Design review: a nanobody against a Gossypium thioredoxin domain-containing protein

The starting design is a 123-residue nanobody modelled against a thioredoxin domain-containing protein from Gossypium (cotton).

Starting design: EVQLVESGGGLVQPGGSLRLSCAASGFTFDDYFMSWVRQAPGKGLEWIGTIHGDGSAWYNPSLKSLVTISRDNSKNTLYLQMNSLRAEDTATYYCAADRDGIMTDGEVEADYWGQGTTVTVSS

Target: MKIRGIYSSKTINSMELYIKTFPNIPKIQPKVTSFHRATTKRKRMGNKASTAKIIEMQSASQWRAQLEASKQSNKLLVIDFSATWCGPCKWMEPVIEEYANLYADVEFIKIDVDTLEDVARQFKVEAMPTFVLVKKGKEICRLVGAKKTELQKLIEKHRFDN

Structure prediction before any mutation:
């Protein structure tokens, strides 16, 4: 797999080293198995209430119901694809909570890519965090990375469209 | 010009400790996720951990008890403290900077990479 570590336009030496180092290295097997899903048996009981405004999908059937509801609504749906091992995803959580409070007309949900692997695959989520914006059951755009300001701009742009 | 320069590598005995540094310049250090990644001879890259400018840090679970990542934003410097070193910790250690905080399954991505510093754990 190609690695995008060569995106520094000024760091030609690092770029050359990166290319030379990686062409012969097999794809690093996912460290996913070393730090994820160890605790899927626990239900998150929370004094740390997920706010009523952000709903974490617990099952494929719950997700399908959410998607069907989106088809019947004009509300913007923001899907936060994340993982428990993803530090930048955790870093974004208070930001998403702030946006959920600011934009009561927008539906926010969270999908753990390890718990709902098939849904993440259906959306071709390849990196975390990925935010997918949906209207009437259809993806209208997405944002990859922990980009606070850009996410807010996308929400503002799309929250009022039909 | 962006630069990331690792230092502090060298020869250390098993059971020893070592602190690596990464001096950064040419970008707004506080805004970046900074990471340590290592590569043992003949092996692929292994992510060690990541830290944001606000001090929040996350680690490869298999290494979490062995390492501590810190940063000093006033000095634009990233640190890796390693304890109880073993022969299998012999590797080249790289620092990396990524603004967007992107984590991928089975891959290591960053905007900028250092040249690496070599740590050899040997009696």

Numbering runs sequentially along each chain and follows no antibody scheme. The binder's F33 in CDR1 and H52, D54 and W58 in CDR2 gather around W91, on a target helix. CDR3 lies over the neighbouring target loops, where its D100 and M103 make backbone hydrogen bonds to A146 and M128, respectively.

Each step places mutations in the best design so far and is compared with it. All structures and changes in binding described here are predictions, not measurements.

1. F33N+I102T replaces two hydrophobic side chains with polar ones. F33 rests against target P88, W91 and A146, and I102, in CDR3, against the target's strand residue V144. The variant ranks far worse. It cannot be placed reliably on the target, so its contacts are unknown. Losing nonpolar cover is a likely cause, though the two mutations cannot be separated.

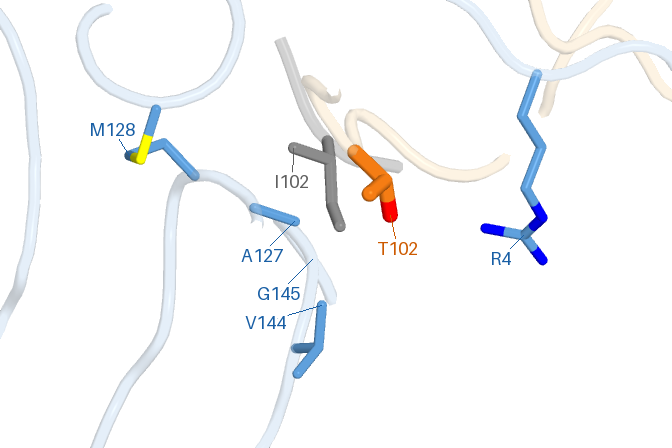
I102T, with the old side chain in gray, the new one in orange and target R4, A127, M128, V144 and G145 in blue. Here and below, any dashes link polar atoms that lie close in one sampled model; a bond that most other predictions lack is treated as absent in the text.

2. H52L+D54M+E109A changes the CDR2 residues that hydrogen-bond to target W91, along with the CDR3 glutamate that forms a salt bridge with target R4. The predicted effect is strongly negative, and no dependable binding arrangement emerges. None of the new side chains can reproduce those polar interactions, which may together help position the binder.

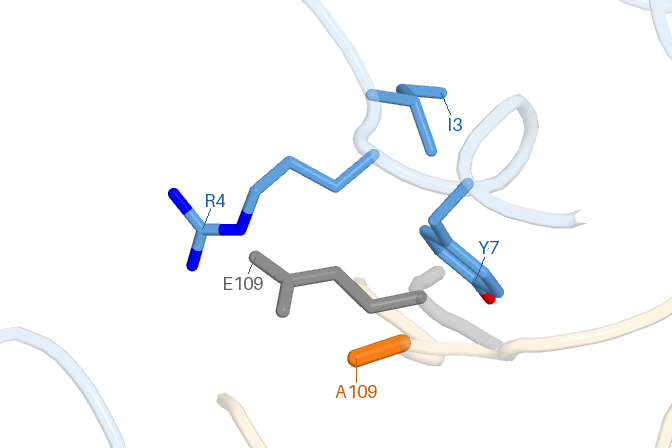
E109A with target I3, R4 and Y7.

3. D100M+G101Y enlarges adjacent CDR3 residues. D100 bonds to the backbone of target A146 and pairs with K147, while G101 only grazes target P88, M128, P129 and A146. This design ranks worse. M100 keeps the backbone bond but loses the salt bridge, and Y101 leans on target G145. The binder shifts, and its M103 loses contacts with target C86 and P88 and its bond to M128. The added bulk may push the loop out of place.

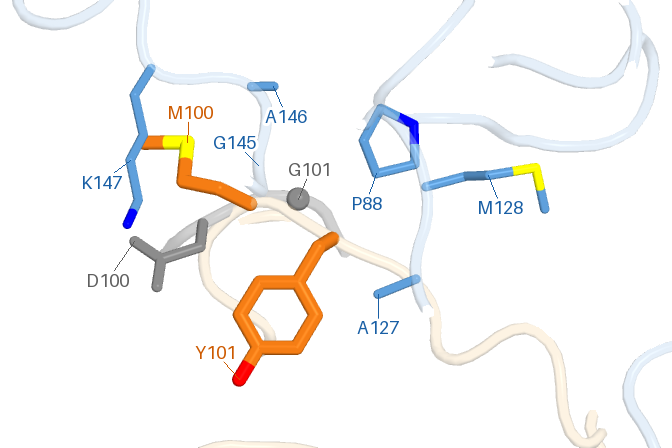
D100M+G101Y beside target P88, M128, G145, A146 and K147.

4. F33W+T104K enlarges the ring facing target P88, W91 and A146 and replaces the CDR3 threonine on target A127. The pair is predicted to be advantageous and is carried forward. W33 keeps the same partners, while K104 reaches target E126 as well as A127, despite the nearby positive charge of target R4. With a shift, binder G101 gains a backbone bond to A146 and binder I102 meets A127. A broader ring and a lysine beside an acid could both contribute.

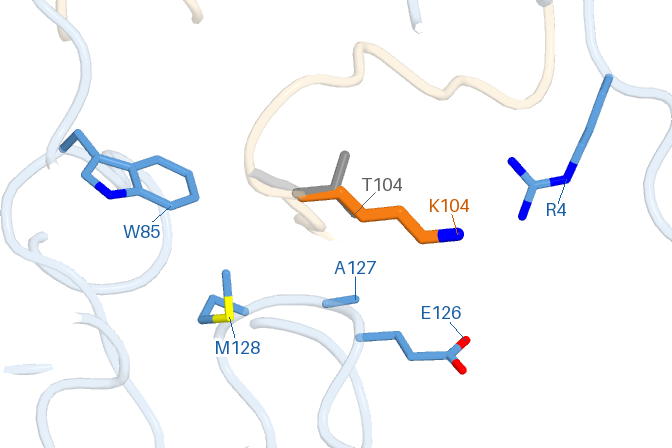
T104K among target R4, W85, E126, A127 and M128.

5. W33S+D98G removes the ring lying on target P88, W91 and A146, and a CDR3 aspartate that just brushes target K2. The result ranks far worse and has no trustworthy placement. As in step 1, a small polar residue at position 33 probably leaves the patch uncovered, although glycine at 98 may also loosen CDR3.

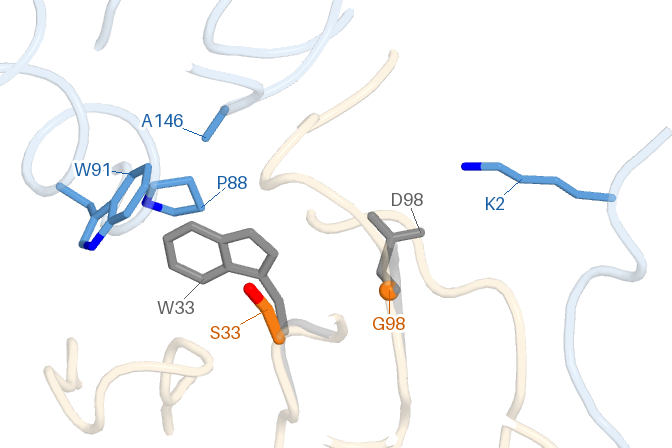
W33S+D98G with target K2, P88, W91 and A146.

6. W58F+E107I trims the CDR2 ring lying against target G87, K90 and W91 and replaces a CDR3 glutamate that has no lasting contact. The predicted effect is positive, and both mutations join the best design so far. The binder sits differently, yet F58 has the same partners and I107 still has none. A smaller ring may suit the helix, but the contacts do not explain the gain.

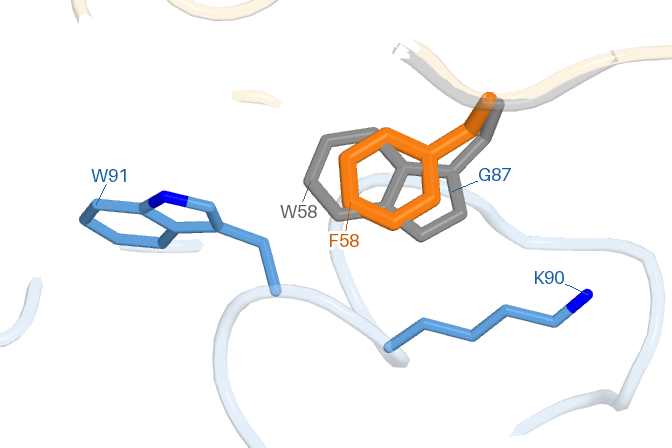
W58F against target G87, K90 and W91.

7. G106V+A110F adds bulk at two CDR3 positions that lightly touch target W85 and K10, respectively. It is predicted to be highly damaging. The binder takes up a different position, with neither new side chain steadily engaging the target. One possibility is that the loop needs a backbone shape at 106 that glycine adopts easily and valine does not.

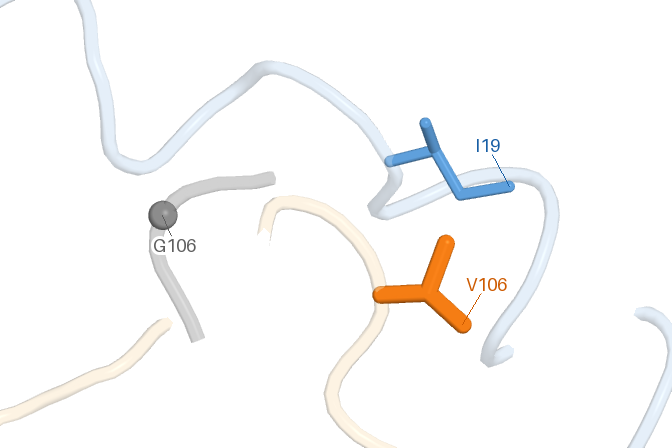
G106V with target I19.

8. M103V+G106M changes that glycine near target W85 and the methionine that lies on target W85, C86 and P88 while bonding to the M128 backbone. The design ranks far worse. V103 retains those contacts, M106 reaches target K27 and W85, and binder Q39 picks up target Y18. However, binder I102 comes away from G145, and binder K104 from E126. The added contacts apparently do not make up for a displaced CDR3.

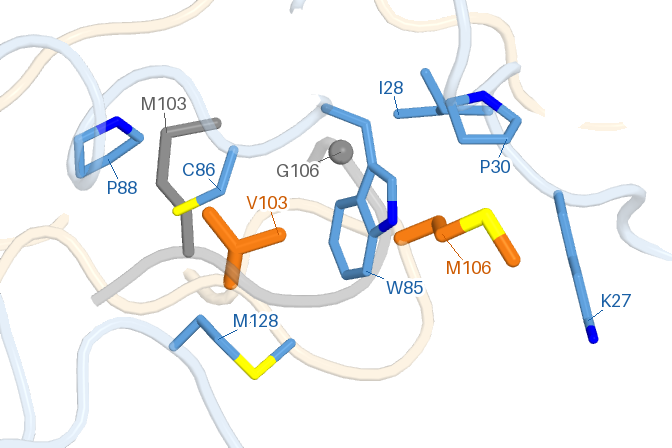
M103V+G106M with target K27, W85, C86, P88 and M128.

9. D105G+I107L+E109A alters the fringe of CDR3: D105 skims target P30 and W85, I107 has no stable partner, and E109 skims target A127. The combination is predicted to be tolerated, ranking about the same, and is not kept. The new residues make faint contact at most, and framework W113 slips off target M15. These side chains seem to matter little in this arrangement.

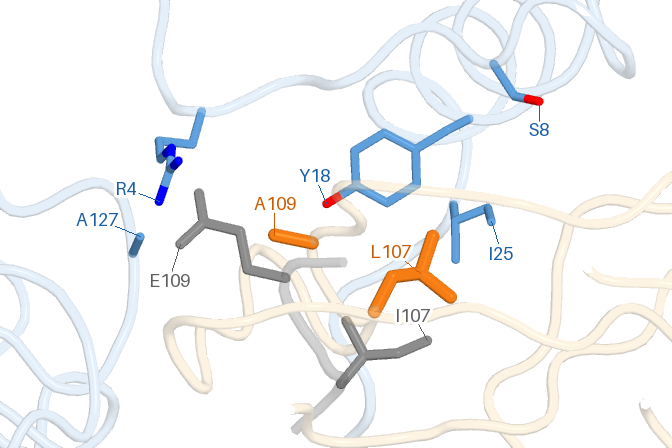
I107L+E109A with target R4, S8, Y18, I25 and A127.

10. K104G+Y112F removes the side chain resting on target E126 and A127 and the hydroxyl of a CDR3 tyrosine with no consistent contact. The predicted effect is strongly negative. G104 only brushes the target, even though binder D100 gains a salt bridge to R4 and binder I102 settles on A127. Losing the lysine's contacts, perhaps with added loop flexibility, is the likelier cause, but it is not isolated.

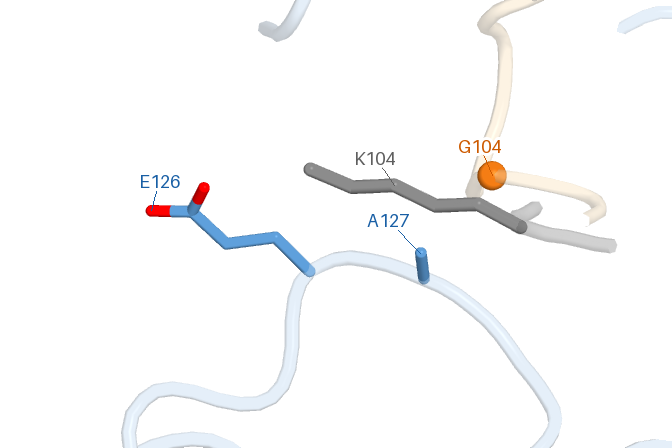
K104G beside target E126 and A127.

11. G101V+G106V puts branched side chains on two CDR3 glycines, the first bonded to the backbone of target A146 and the second just touching target W85. The variant ranks far worse. It sits differently, with V101 against target P88, the A146 bond gone and V106 grazing target P30. With steps 3, 7 and 8, this suggests that the loop needs glycine's small size or flexibility at these positions.

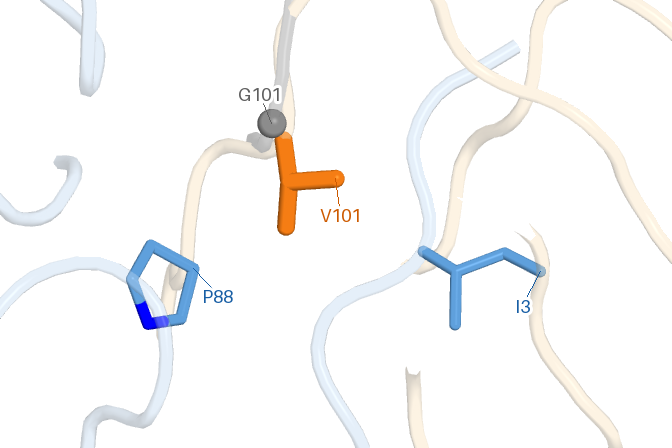
G101V with target I3 and P88.

12. F58W+K104T+E109A restores two starting residues and shortens a glutamate. F58 lies on target G87, K90 and W91, K104 meets target E126 and A127, and E109 hardly reaches A127. This ranks worse. W58 keeps the helix contacts, T104 trades E126 for target M15, A109 meets target Y18, and binder W113 leaves M15. Since E109A is part of the tolerated set in step 9, the reversions are the more probable cause.

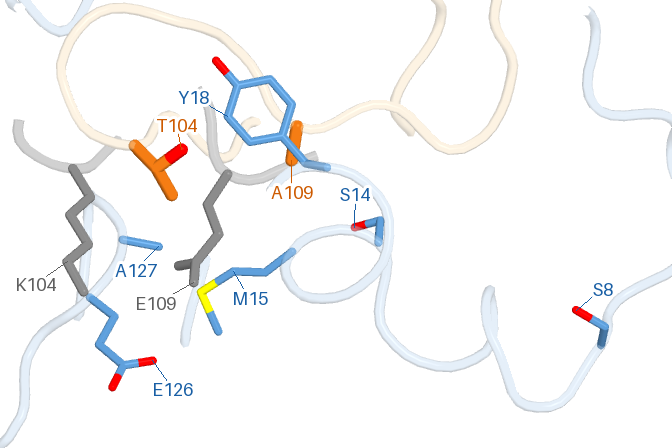
K104T+E109A with target M15, Y18, E126 and A127.

13. W33E+F58V+K104G changes the tryptophan on target P88 and W91, the phenylalanine on target G87, K90 and W91, and the lysine on target E126 and A127. The set is predicted to be severely damaging, and the binder finds no well-defined position. Stripping both rings from the helix, putting a charge on a nonpolar patch and removing the lysine could each contribute.

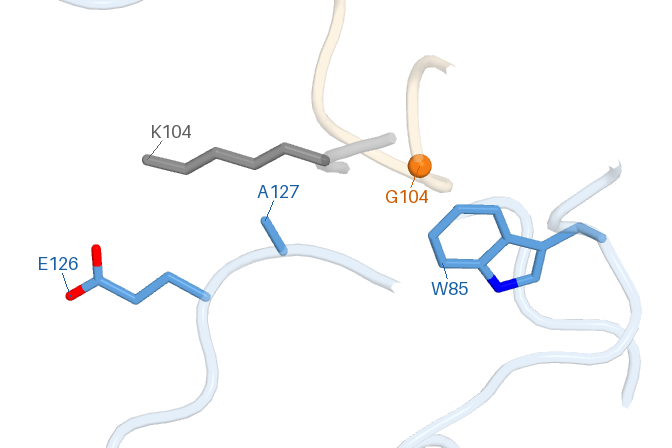
K104G with target W85, E126 and A127.

14. S56N+D105G+V108P changes a CDR2 serine that brushes target W91, the aspartate skimming target P30 and W85, and a CDR3 valine without a steady partner. The design ranks better and becomes the best design so far. The binder shifts, but N56 still only brushes W91, and G105 and P108 make no lasting contact. Their contacts do not account for the gain; glycine and proline may favor a useful CDR3 shape.

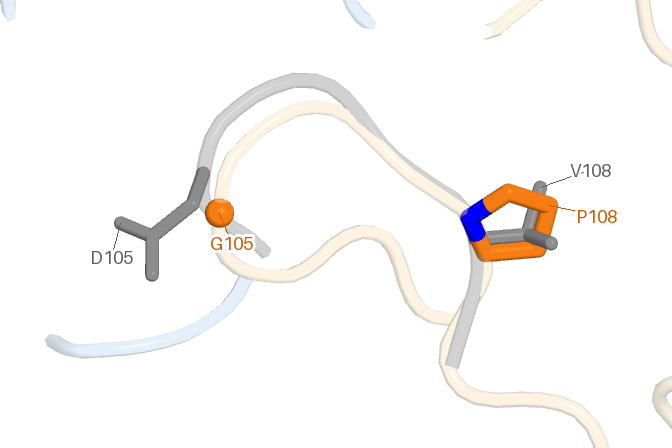
D105G+V108P, with no target residue near enough to be drawn.

15. H52T+M103L replaces the histidine against target W91 and the methionine on target W85, C86 and P88. The predicted effect is large and negative. Both new residues keep these partners, and L103 still bonds to the target M128 backbone. Elsewhere, the hydrogen bonds from binder D54 to W91 and from binder G101 to A146 disappear. As in step 8, a branched residue at 103 may seat the loop less well, though losing the histidine ring could matter too.

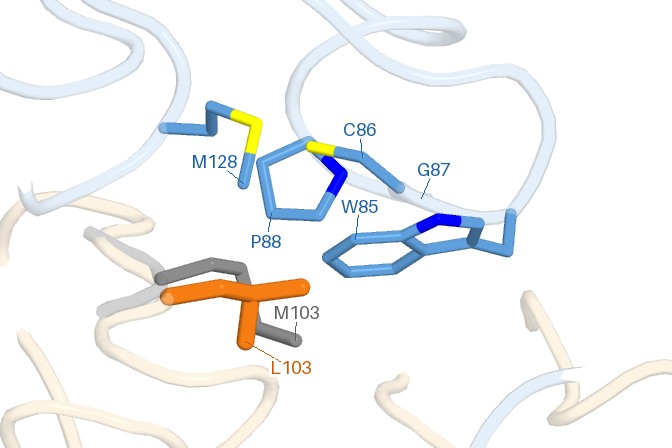
M103L among target W85, C86, G87, P88 and M128.

16. N56E+F58W+K104T alters the asparagine grazing target W91, the ring on target G87, K90 and W91, and the lysine that lies on target A127 and now forms a salt bridge with E126. The variant ranks worse. E56 forms salt bridges with target R37 and R44, W58 keeps the helix contacts, and binder H52 gains a hydrogen bond to W91, but T104 scarcely reaches E126 or A127. The new charge pairs seem not to offset the reversions shared with step 12.

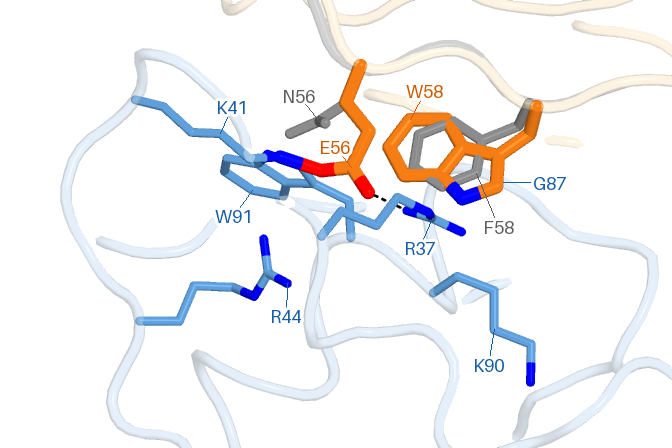
N56E+F58W with target R37, R44, G87, K90 and W91.

The best design overall comes from step 14 and carries F33W+S56N+W58F+T104K+D105G+E107I+V108P. It ranks far better than the start, and its interface is predicted with confidence.

Final design: EVQLVESGGGLVQPGGSLRLSCAASGFTFDDYWMSWVRQAPGKGLEWIGTIHGDGNAFYNPSLKSLVTISRDNSKNTLYLQMNSLRAEDTATYYCAADRDGIMKGGIPEADYWGQGTTVTVSS

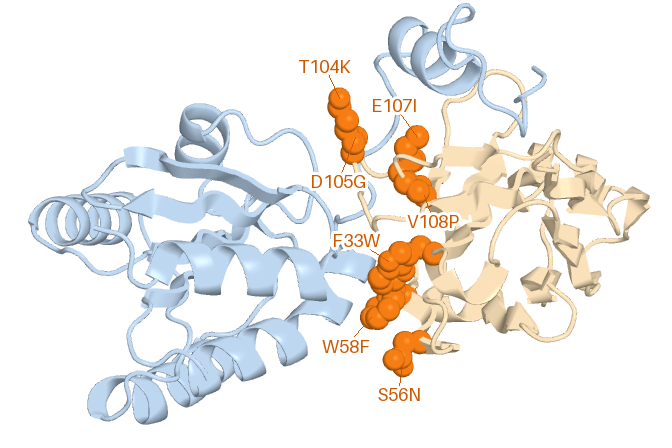
The final complex, with the target in pale blue, the binder in pale orange and side chains that differ from the start as orange spheres.

The predictions favor a binder that covers the target helix around P88 and W91 with aromatic rings: tryptophan at 33 and phenylalanine at 58, supported by H52 and a hydrogen bond from D54. In CDR3, they favor backbone bonds from D100 and G101 to target A146 and from M103 to target M128. The preferred side chains there are an acid at 100 for target K147, a hydrophobe at 102 for V144 and G145, an unbranched methionine at 103 for W85, C86 and P88, and a lysine at 104 for E126. Framework L45 and W113 add contacts with target Y18 and I3.

Binder positions 56, 105 and 107 to 109 appear the most open to change. The predictions disfavor small or charged residues at 33, bulk at glycines 101 and 106, shortening K104, and new peripheral contacts gained at the expense of the CDR3 fit. Because every step combines mutations, each of these single-position preferences remains an inference.